Mutational analysis of a minibinder against a Thermoleophilia monooxygenase

The starting design was an 81-residue helical minibinder whose third and fourth helices lay against the antibiotic biosynthesis monooxygenase from Thermoleophilia. All poses and binding outcomes below came from structure prediction; none was measured.

Target sequence: MAETVVVAVFNTKEGKEEALAEGLRNATEQTHKEEGCLLYALHRDVQEPTRFALIERWRSREDLDAHLQQPYITALGEIAGEILADPPQVHIMEPAPAGDAAKGALSGS

Starting binder: MLSEKEKEEIKEILLPLALKINKEGSEEAKKEFIEIVKKYKNNPNVSDEEIKRYVDQLAVAPKAFIDFMVDWIIDKPIKGQ

Folding the sequences together gives this model.
Amino acid sequence: MAETVVVAVFNTKEGKEEALAEGLRNATEQTHKEEGCLLYALHRDVQEPTRFALIERWRSREDLDAHLQQPYITALGEIAGEILADPPQVHIMEPAPAGDAAKGALSGS
Amino acid sequence: MLSEKEKEEIKEILLPLALKINKEGSEEAKKEFIEIVKKYKNNPNVSDEEIKRYVDQLAVAPKAFIDFMVDWIIDKPIKGQ
Repeated sequence: MAETVVVAVFNTKEGKEEALAEGLRNATEQTHKEEGCLLYALHRDVQEPTRFALIERWRSREDLDAHLQQPYITALGEIAGEILADPPQVHIMEPAPAGDAAKGALSGS
Repeated sequence: MLSEKEKEEIKEILLPLALKINKEGSEEAKKEFIEIVKKYKNNPNVSDEEIKRYVDQLAVAPKAFIDFMVDWIIDKPIKGQ
């Protein structure tokens, strides 16, 4: 029950949007194969094309930590200097439930 | 303004601390990292809070991003308040 939620925000250098999109799409496809991944959802900002966000749910903090060591995550780090304008902003969170449970959950409800 | 040689020298000091912060979350290593950045930036208007924001991200980012993040911190002009 103690799921870990992550919100991660990425800002690219101008003109590098599709390079990051491709890298994050590949990381997403691989991450969905991880048993501990409950949600890994890539988003693009509608007004700022250089901004991307991941909204994630992990079965446990240990599963998140294992994910951060995976080779497809390493591959993103290796190209970060060419693509990113600044460090990723990573927020490790826990659910803070409120309101209607179905509408307050990140799952496929 | 730091030269490229100075940036390389500072990175040799900061990168091991950043990796320790990433692996252990050490508050002592964070404090040491901040003090070194303040010393080499030599800007009396630099706030500990601004530097700490970036240093705290070293603890939660994937390890593979640490090299880039340290370079970014070294290169960034840190605005005083």

From binder helix 3, Gln57 and Val60 met the target strand bearing Gln89, Val90 and Ile92, with Gln57 hydrogen-bonded to the Val90 backbone. Binder Pro62, in the following loop, touched target Leu68 and Ile73. From helix 4, Ala64, Phe65, Phe68, Met69 and Trp72 covered a target helix (Thr74 to Gly81) and the adjoining loop (Leu84 to Pro88). Each variant carried binder mutations and was compared with the incumbent, the best design up to that point.

(1) A64N with F68Y was predicted to weaken binding greatly. Binder Ala64 had rested on target Thr74, and Phe68 on target Ala80, Gly81, Leu84, Asp86 and Pro87. The variant could not be placed reliably, so its contacts were unknown. Both mutations added polar groups, which may have been costly to bury against this largely nonpolar surface.

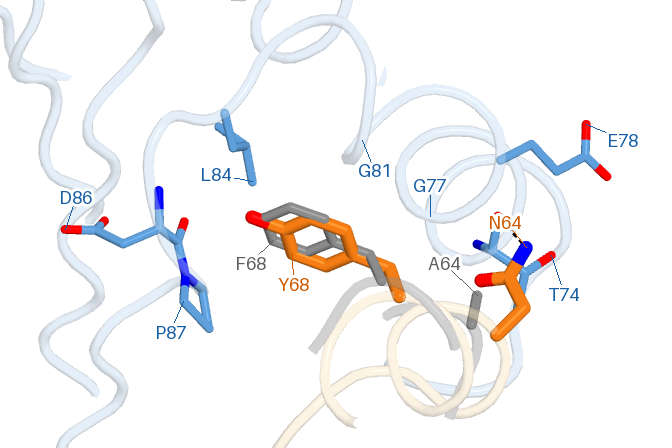
F68Y and A64N near target Thr74, Gly81, Leu84 and Pro87, with old side chains gray, new ones orange and target residues blue. Each close-up shows one of several predicted models, with close polar atoms joined by dashes; the text counts only contacts that most of the models share.

(2) With V60L, F65R and F68L, predicted affinity fell sharply, and no dependable pose emerged. Binder Val60 had covered target Val90 and Ile92, while Phe65 had lain among target Leu76, Gly77, Ala80, Leu84 and Pro88. That patch offered arginine no charge partner, a plausible liability, although the two leucines may also have contributed.

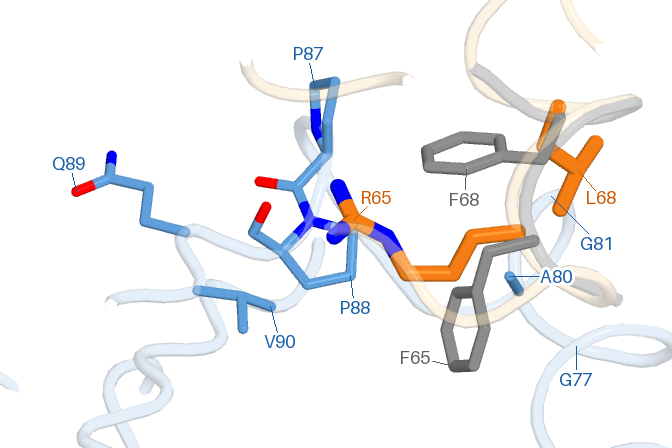
F65R and F68L, laid onto the earlier design's pose, near target Gly77, Ala80, Pro87 and Pro88.

(3) The combination of Q57K, F65N and F68N ranked far worse. Its position on the target was uncertain. Small polar asparagines probably could not replace the broad nonpolar faces of the two phenylalanines, and lysine lacked the amide with which binder Gln57 had engaged the target strand.

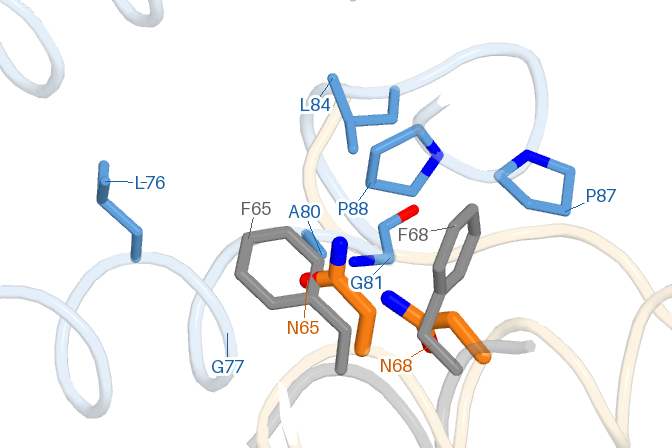
F65N and F68N, laid onto the earlier design's pose, near target Leu76, Ala80, Leu84 and Pro87.

(4) Y54R with M69S was expected to enhance affinity. Binder Tyr54, in helix 3, had made no lasting contact, whereas Arg54 formed a salt bridge with target Asp86 and a hydrogen bond to the target Pro87 backbone. Binder Ser69 still touched that proline, as methionine had. The new charge pair was the likelier source of the gain, though neither mutation was tested alone. Both entered the incumbent.

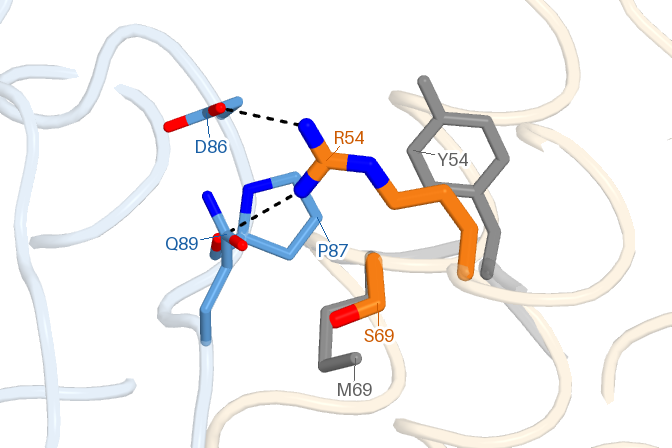
Y54R and M69S beside target Asp86, Pro87 and Gln89.

(5) R54N, Q57Y and F65Y together were computed to be highly unfavorable. No trustworthy pose was obtained. Asparagine could not sustain the salt bridge to target Asp86, the glutamine that bonded to target Val90 was gone, and binder position 65 gained a hydroxyl in nonpolar surroundings. Any of these might have mattered.

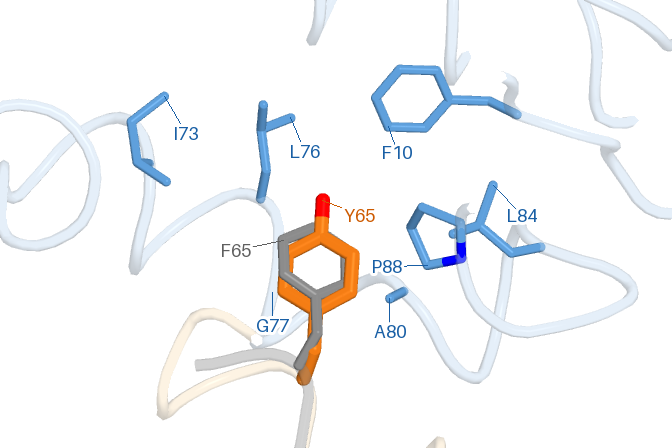
F65Y near target Phe10, Leu76, Ala80 and Leu84.

(6) Predicted affinity dropped steeply with V60Y, A64Q and S69I. Locally, little was lost: binder Tyr60 kept target Val90 and Ile92 and hydrogen-bonded to the Val90 backbone, Gln64 reached beyond target Thr74 to Gly77 and Glu78, and Ile69 remained on target Pro87. Elsewhere, binder Arg54 lost its salt bridge and Gln57 left target Gln89, both forming hydrogen bonds to the target Pro88 backbone. The bulkier side chains may have displaced helix 3.

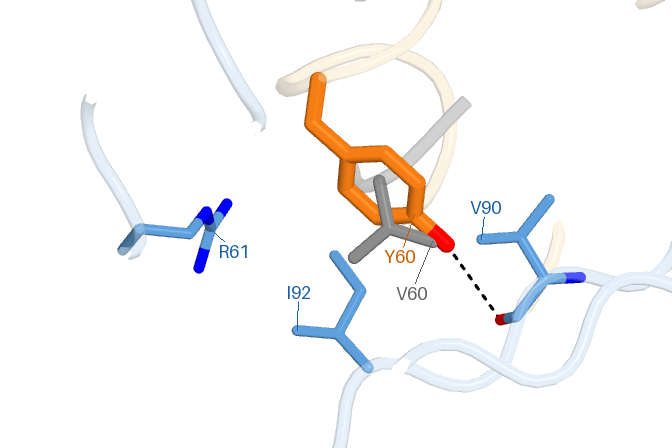
V60Y beside target Arg61, Val90 and Ile92.

(7) A variant carrying L14F, V60P and P77F ranked better. Binder Pro60 covered target Val90 and Ile92 as valine had, suggesting that either compact nonpolar residue suited the strand. Binder positions 14 (helix 1) and 77 (helix 4) had no persistent target contact before or after, and Arg54 lost its hydrogen bond to target Pro87. The contacts did not explain the gain. This variant became the incumbent.

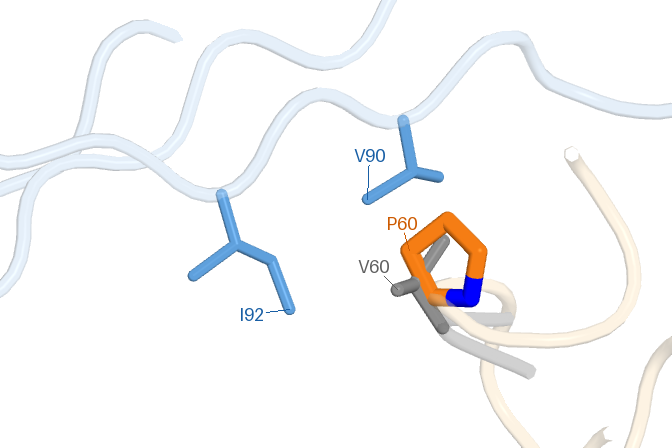
V60P beside target Val90 and Ile92.

(8) R54Y, Q57M, P60G and F65Y were predicted to weaken binding substantially. Binder Tyr54 touched target Pro87 in place of the Asp86 salt bridge. Binder Met57 retained target Gln89 but lost Val90 and its hydrogen bond, and Gly60 only grazed the strand. Binder Tyr65 kept the phenylalanine's contacts and added target Phe10. The visible losses thus lay in helix 3, though burying the tyrosine hydroxyl may also have carried a cost.

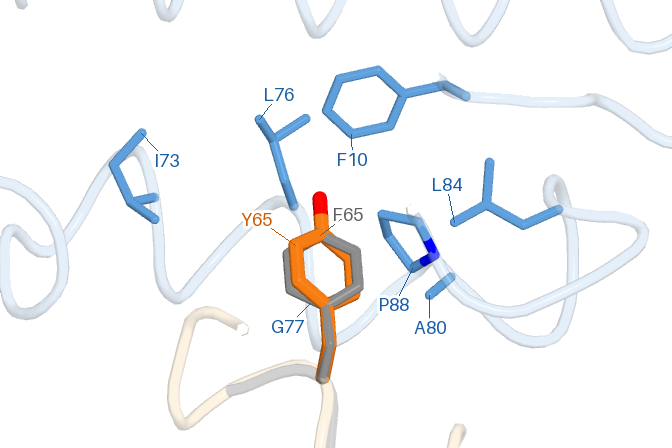
F65Y amid target Phe10, Leu76, Ala80, Leu84 and Pro88.

(9) The set P60Y, A61I, F68L and W72V was expected to reduce affinity markedly. Binder Tyr60 lost target Ile92, while Ile61, in the loop, made firmer contact with target Val90 than alanine had. Binder Leu68 no longer reached target Gly81 or Asp86. Binder Val72 kept only target Pro87, giving up the tryptophan's contact with target Asp86 and its hydrogen bond to the Ala85 backbone. Binder Arg54 also loosened against target Asp86. The aliphatic replacements at 68 and 72 seemed too small to cover the target loop.

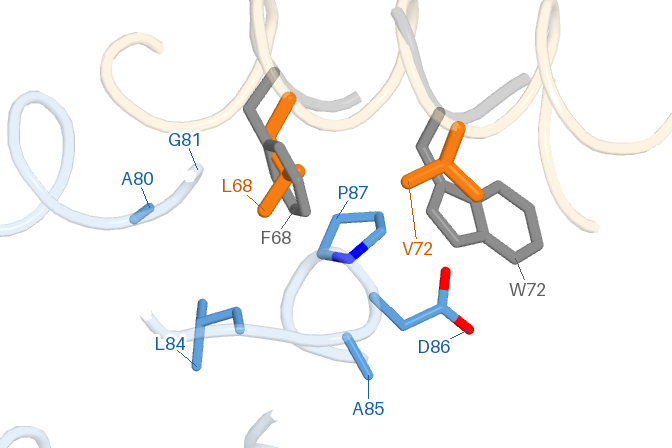
F68L and W72V near target Gly81, Leu84, Ala85, Asp86 and Pro87.

(10) P60E, F65I and F68M ranked far below the incumbent, and the complex could not be modelled with confidence. Glutamate brought a charge to the position facing target Val90 and Ile92. Isoleucine and methionine preserved hydrophobicity but lacked flat rings, so shape may have mattered as well.

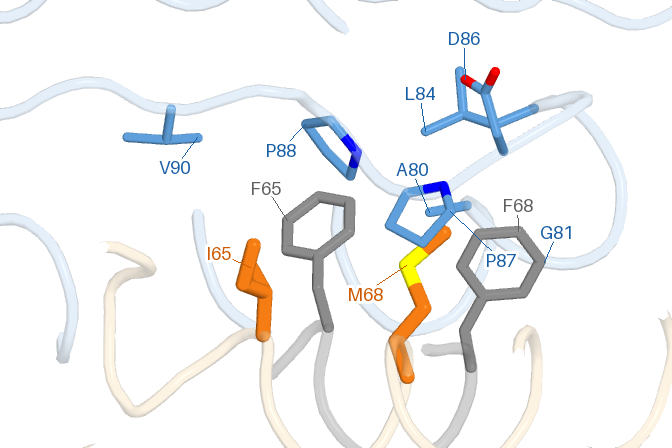
F68M and F65I near target Ala80, Leu84, Pro87 and Pro88.

(11) For R54L with F68K, the fall in predicted affinity was large. Binder Leu54 made no sustained contact, forfeiting the salt bridge. Binder Lys68 touched only target Gly81, abandoning Ala80, Leu84, Asp86 and Pro87. The lysine did not pair with target Asp86, suggesting that a positive charge near this aspartate was useful only when suitably placed.

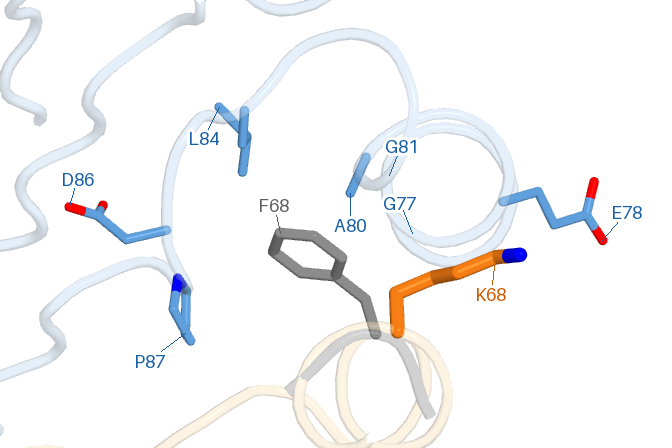
F68K near target Gly81, Leu84, Asp86 and Pro87.

(12) F65N with F68L was computed to be strongly unfavorable. Again there was no credible pose from which to read contacts. Because only the two phenylalanines had changed, the result indicated that at least one was important, presumably for covering the surface between the target helix and loop.

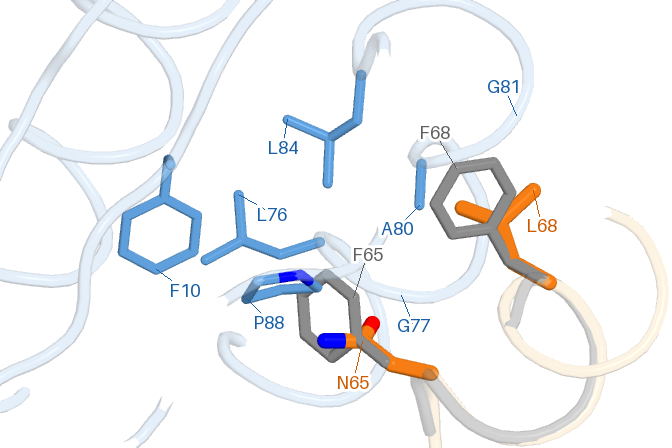
F65N and F68L, laid onto the earlier design's pose, near target Leu76, Ala80, Leu84 and Pro88.

(13) F65Y with S69N was predicted to weaken binding considerably. Binder Tyr65 retained target Gly77, Ala80, Leu84 and Pro88 but lost Leu76, while binder Asn69 touched target Pro87 as serine had. These modest changes hardly accounted for so large a loss. A poorly accommodated hydroxyl would fit all the variants carrying Tyr65, but the asparagine could not be excluded.

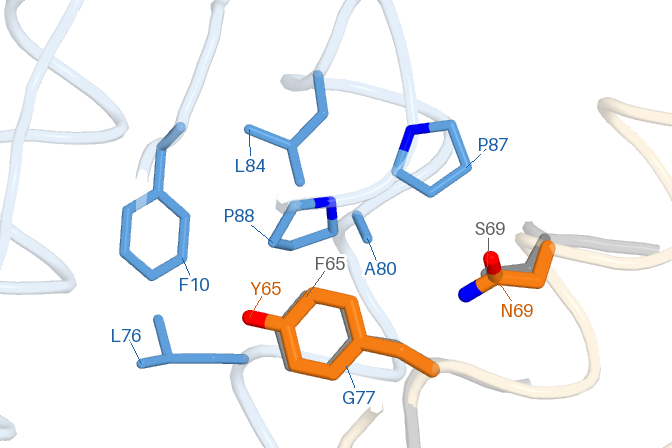
F65Y and S69N near target Leu76, Ala80, Leu84 and Pro87.

(14) With K7L, K23E, K41L and P60V, predicted affinity rose. The restored binder Val60 met target Val90 and Ile92, just as proline had. Binder positions 7 and 23 (helix 1) and 41 (a loop) stayed off the interface. Replacing these lysines made the binder more negative and might have affected its fold, but the contacts offered no explanation. All four mutations were carried forward.

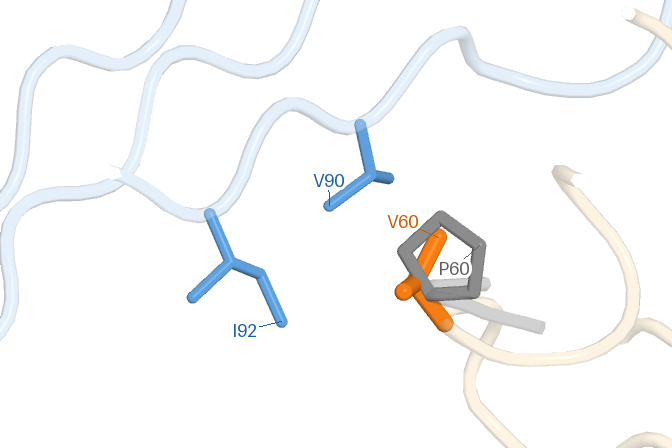
P60V beside target Val90 and Ile92.

(15) R53E with A64R ranked much worse. Binder Arg64 kept target Thr74 and gained a salt bridge to target Glu78, but binder Pro62 lost target Leu68. In helix 3, Glu53 gave up the arginine's faint contact with target Gln89. The long side chain at 64 may have lifted the neighboring binder loop; whatever the cause, the added salt bridge did not compensate.

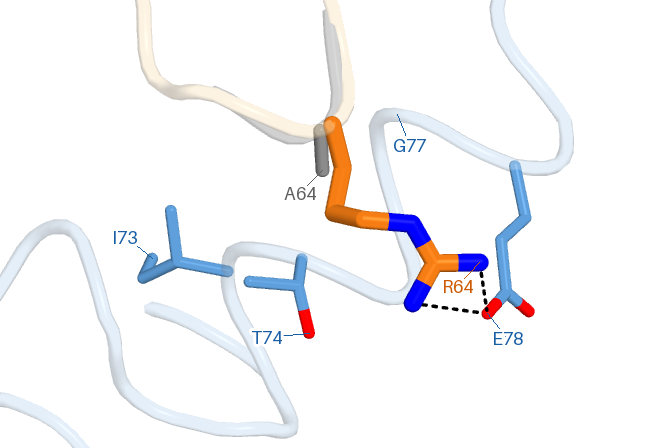
A64R near target Ile73, Thr74, Gly77 and Glu78.

(16) Q57L, V60A, F65L and F68Y were expected to reduce affinity severely. Binder Leu57 lost target Val90 and its hydrogen bond, Leu65 retained only target Pro88, and Pro62 parted from target Ile73. Binder Ala60 kept the valine's partners, and Tyr68 kept the phenylalanine's while adding hydrogen bonds to the backbone of target Leu84 and Asp86. The losses at binder positions 57 and 65 probably outweighed those bonds.

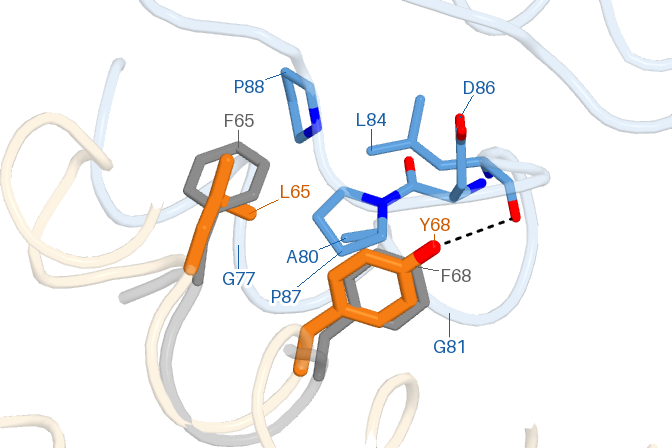
F68Y and F65L near target Ala80, Leu84, Asp86 and Pro88.

The best design overall was variant 14, which ranked far better than the start and carried K7L, L14F, K23E, K41L, Y54R, M69S and P77F. Its interface was predicted with confidence, and the hydrogen bond from binder Arg54 to target Pro87 was present again in the final model.

Final binder: MLSEKELEEIKEIFLPLALKINEEGSEEAKKEFIEIVKKYLNNPNVSDEEIKRRVDQLAVAPKAFIDFSVDWIIDKFIKGQ

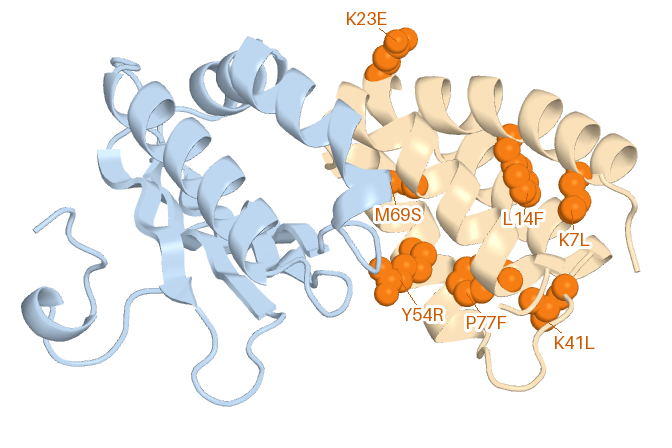
The final complex, with the target pale blue, the binder pale orange and side chains that differ from the start as orange spheres.

The predictions favored a binder that covered the target's nonpolar helix and loop with aromatic rings: Phe65 among target Leu76, Ala80, Leu84 and Pro88, and Phe68 across target Ala80, Gly81 and Pro87. Every variant that replaced either ranked far worse, although always alongside other mutations. Around this core, they favored binder Arg54 paired with target Asp86, and Gln57 and Trp72 hydrogen-bonded to the backbone of target Val90 and Ala85, respectively. Compact residues suited the remaining positions: valine or proline at 60 against target Val90 and Ile92, Pro62 against target Leu68 and Ile73, alanine at 64 against target Thr74, and serine at 69 beside target Pro87. On this computed evidence, the changes to avoid were smaller, polar or charged replacements for the phenylalanines, bulky residues at 60 or 64, and new polar contacts gained at the expense of existing ones.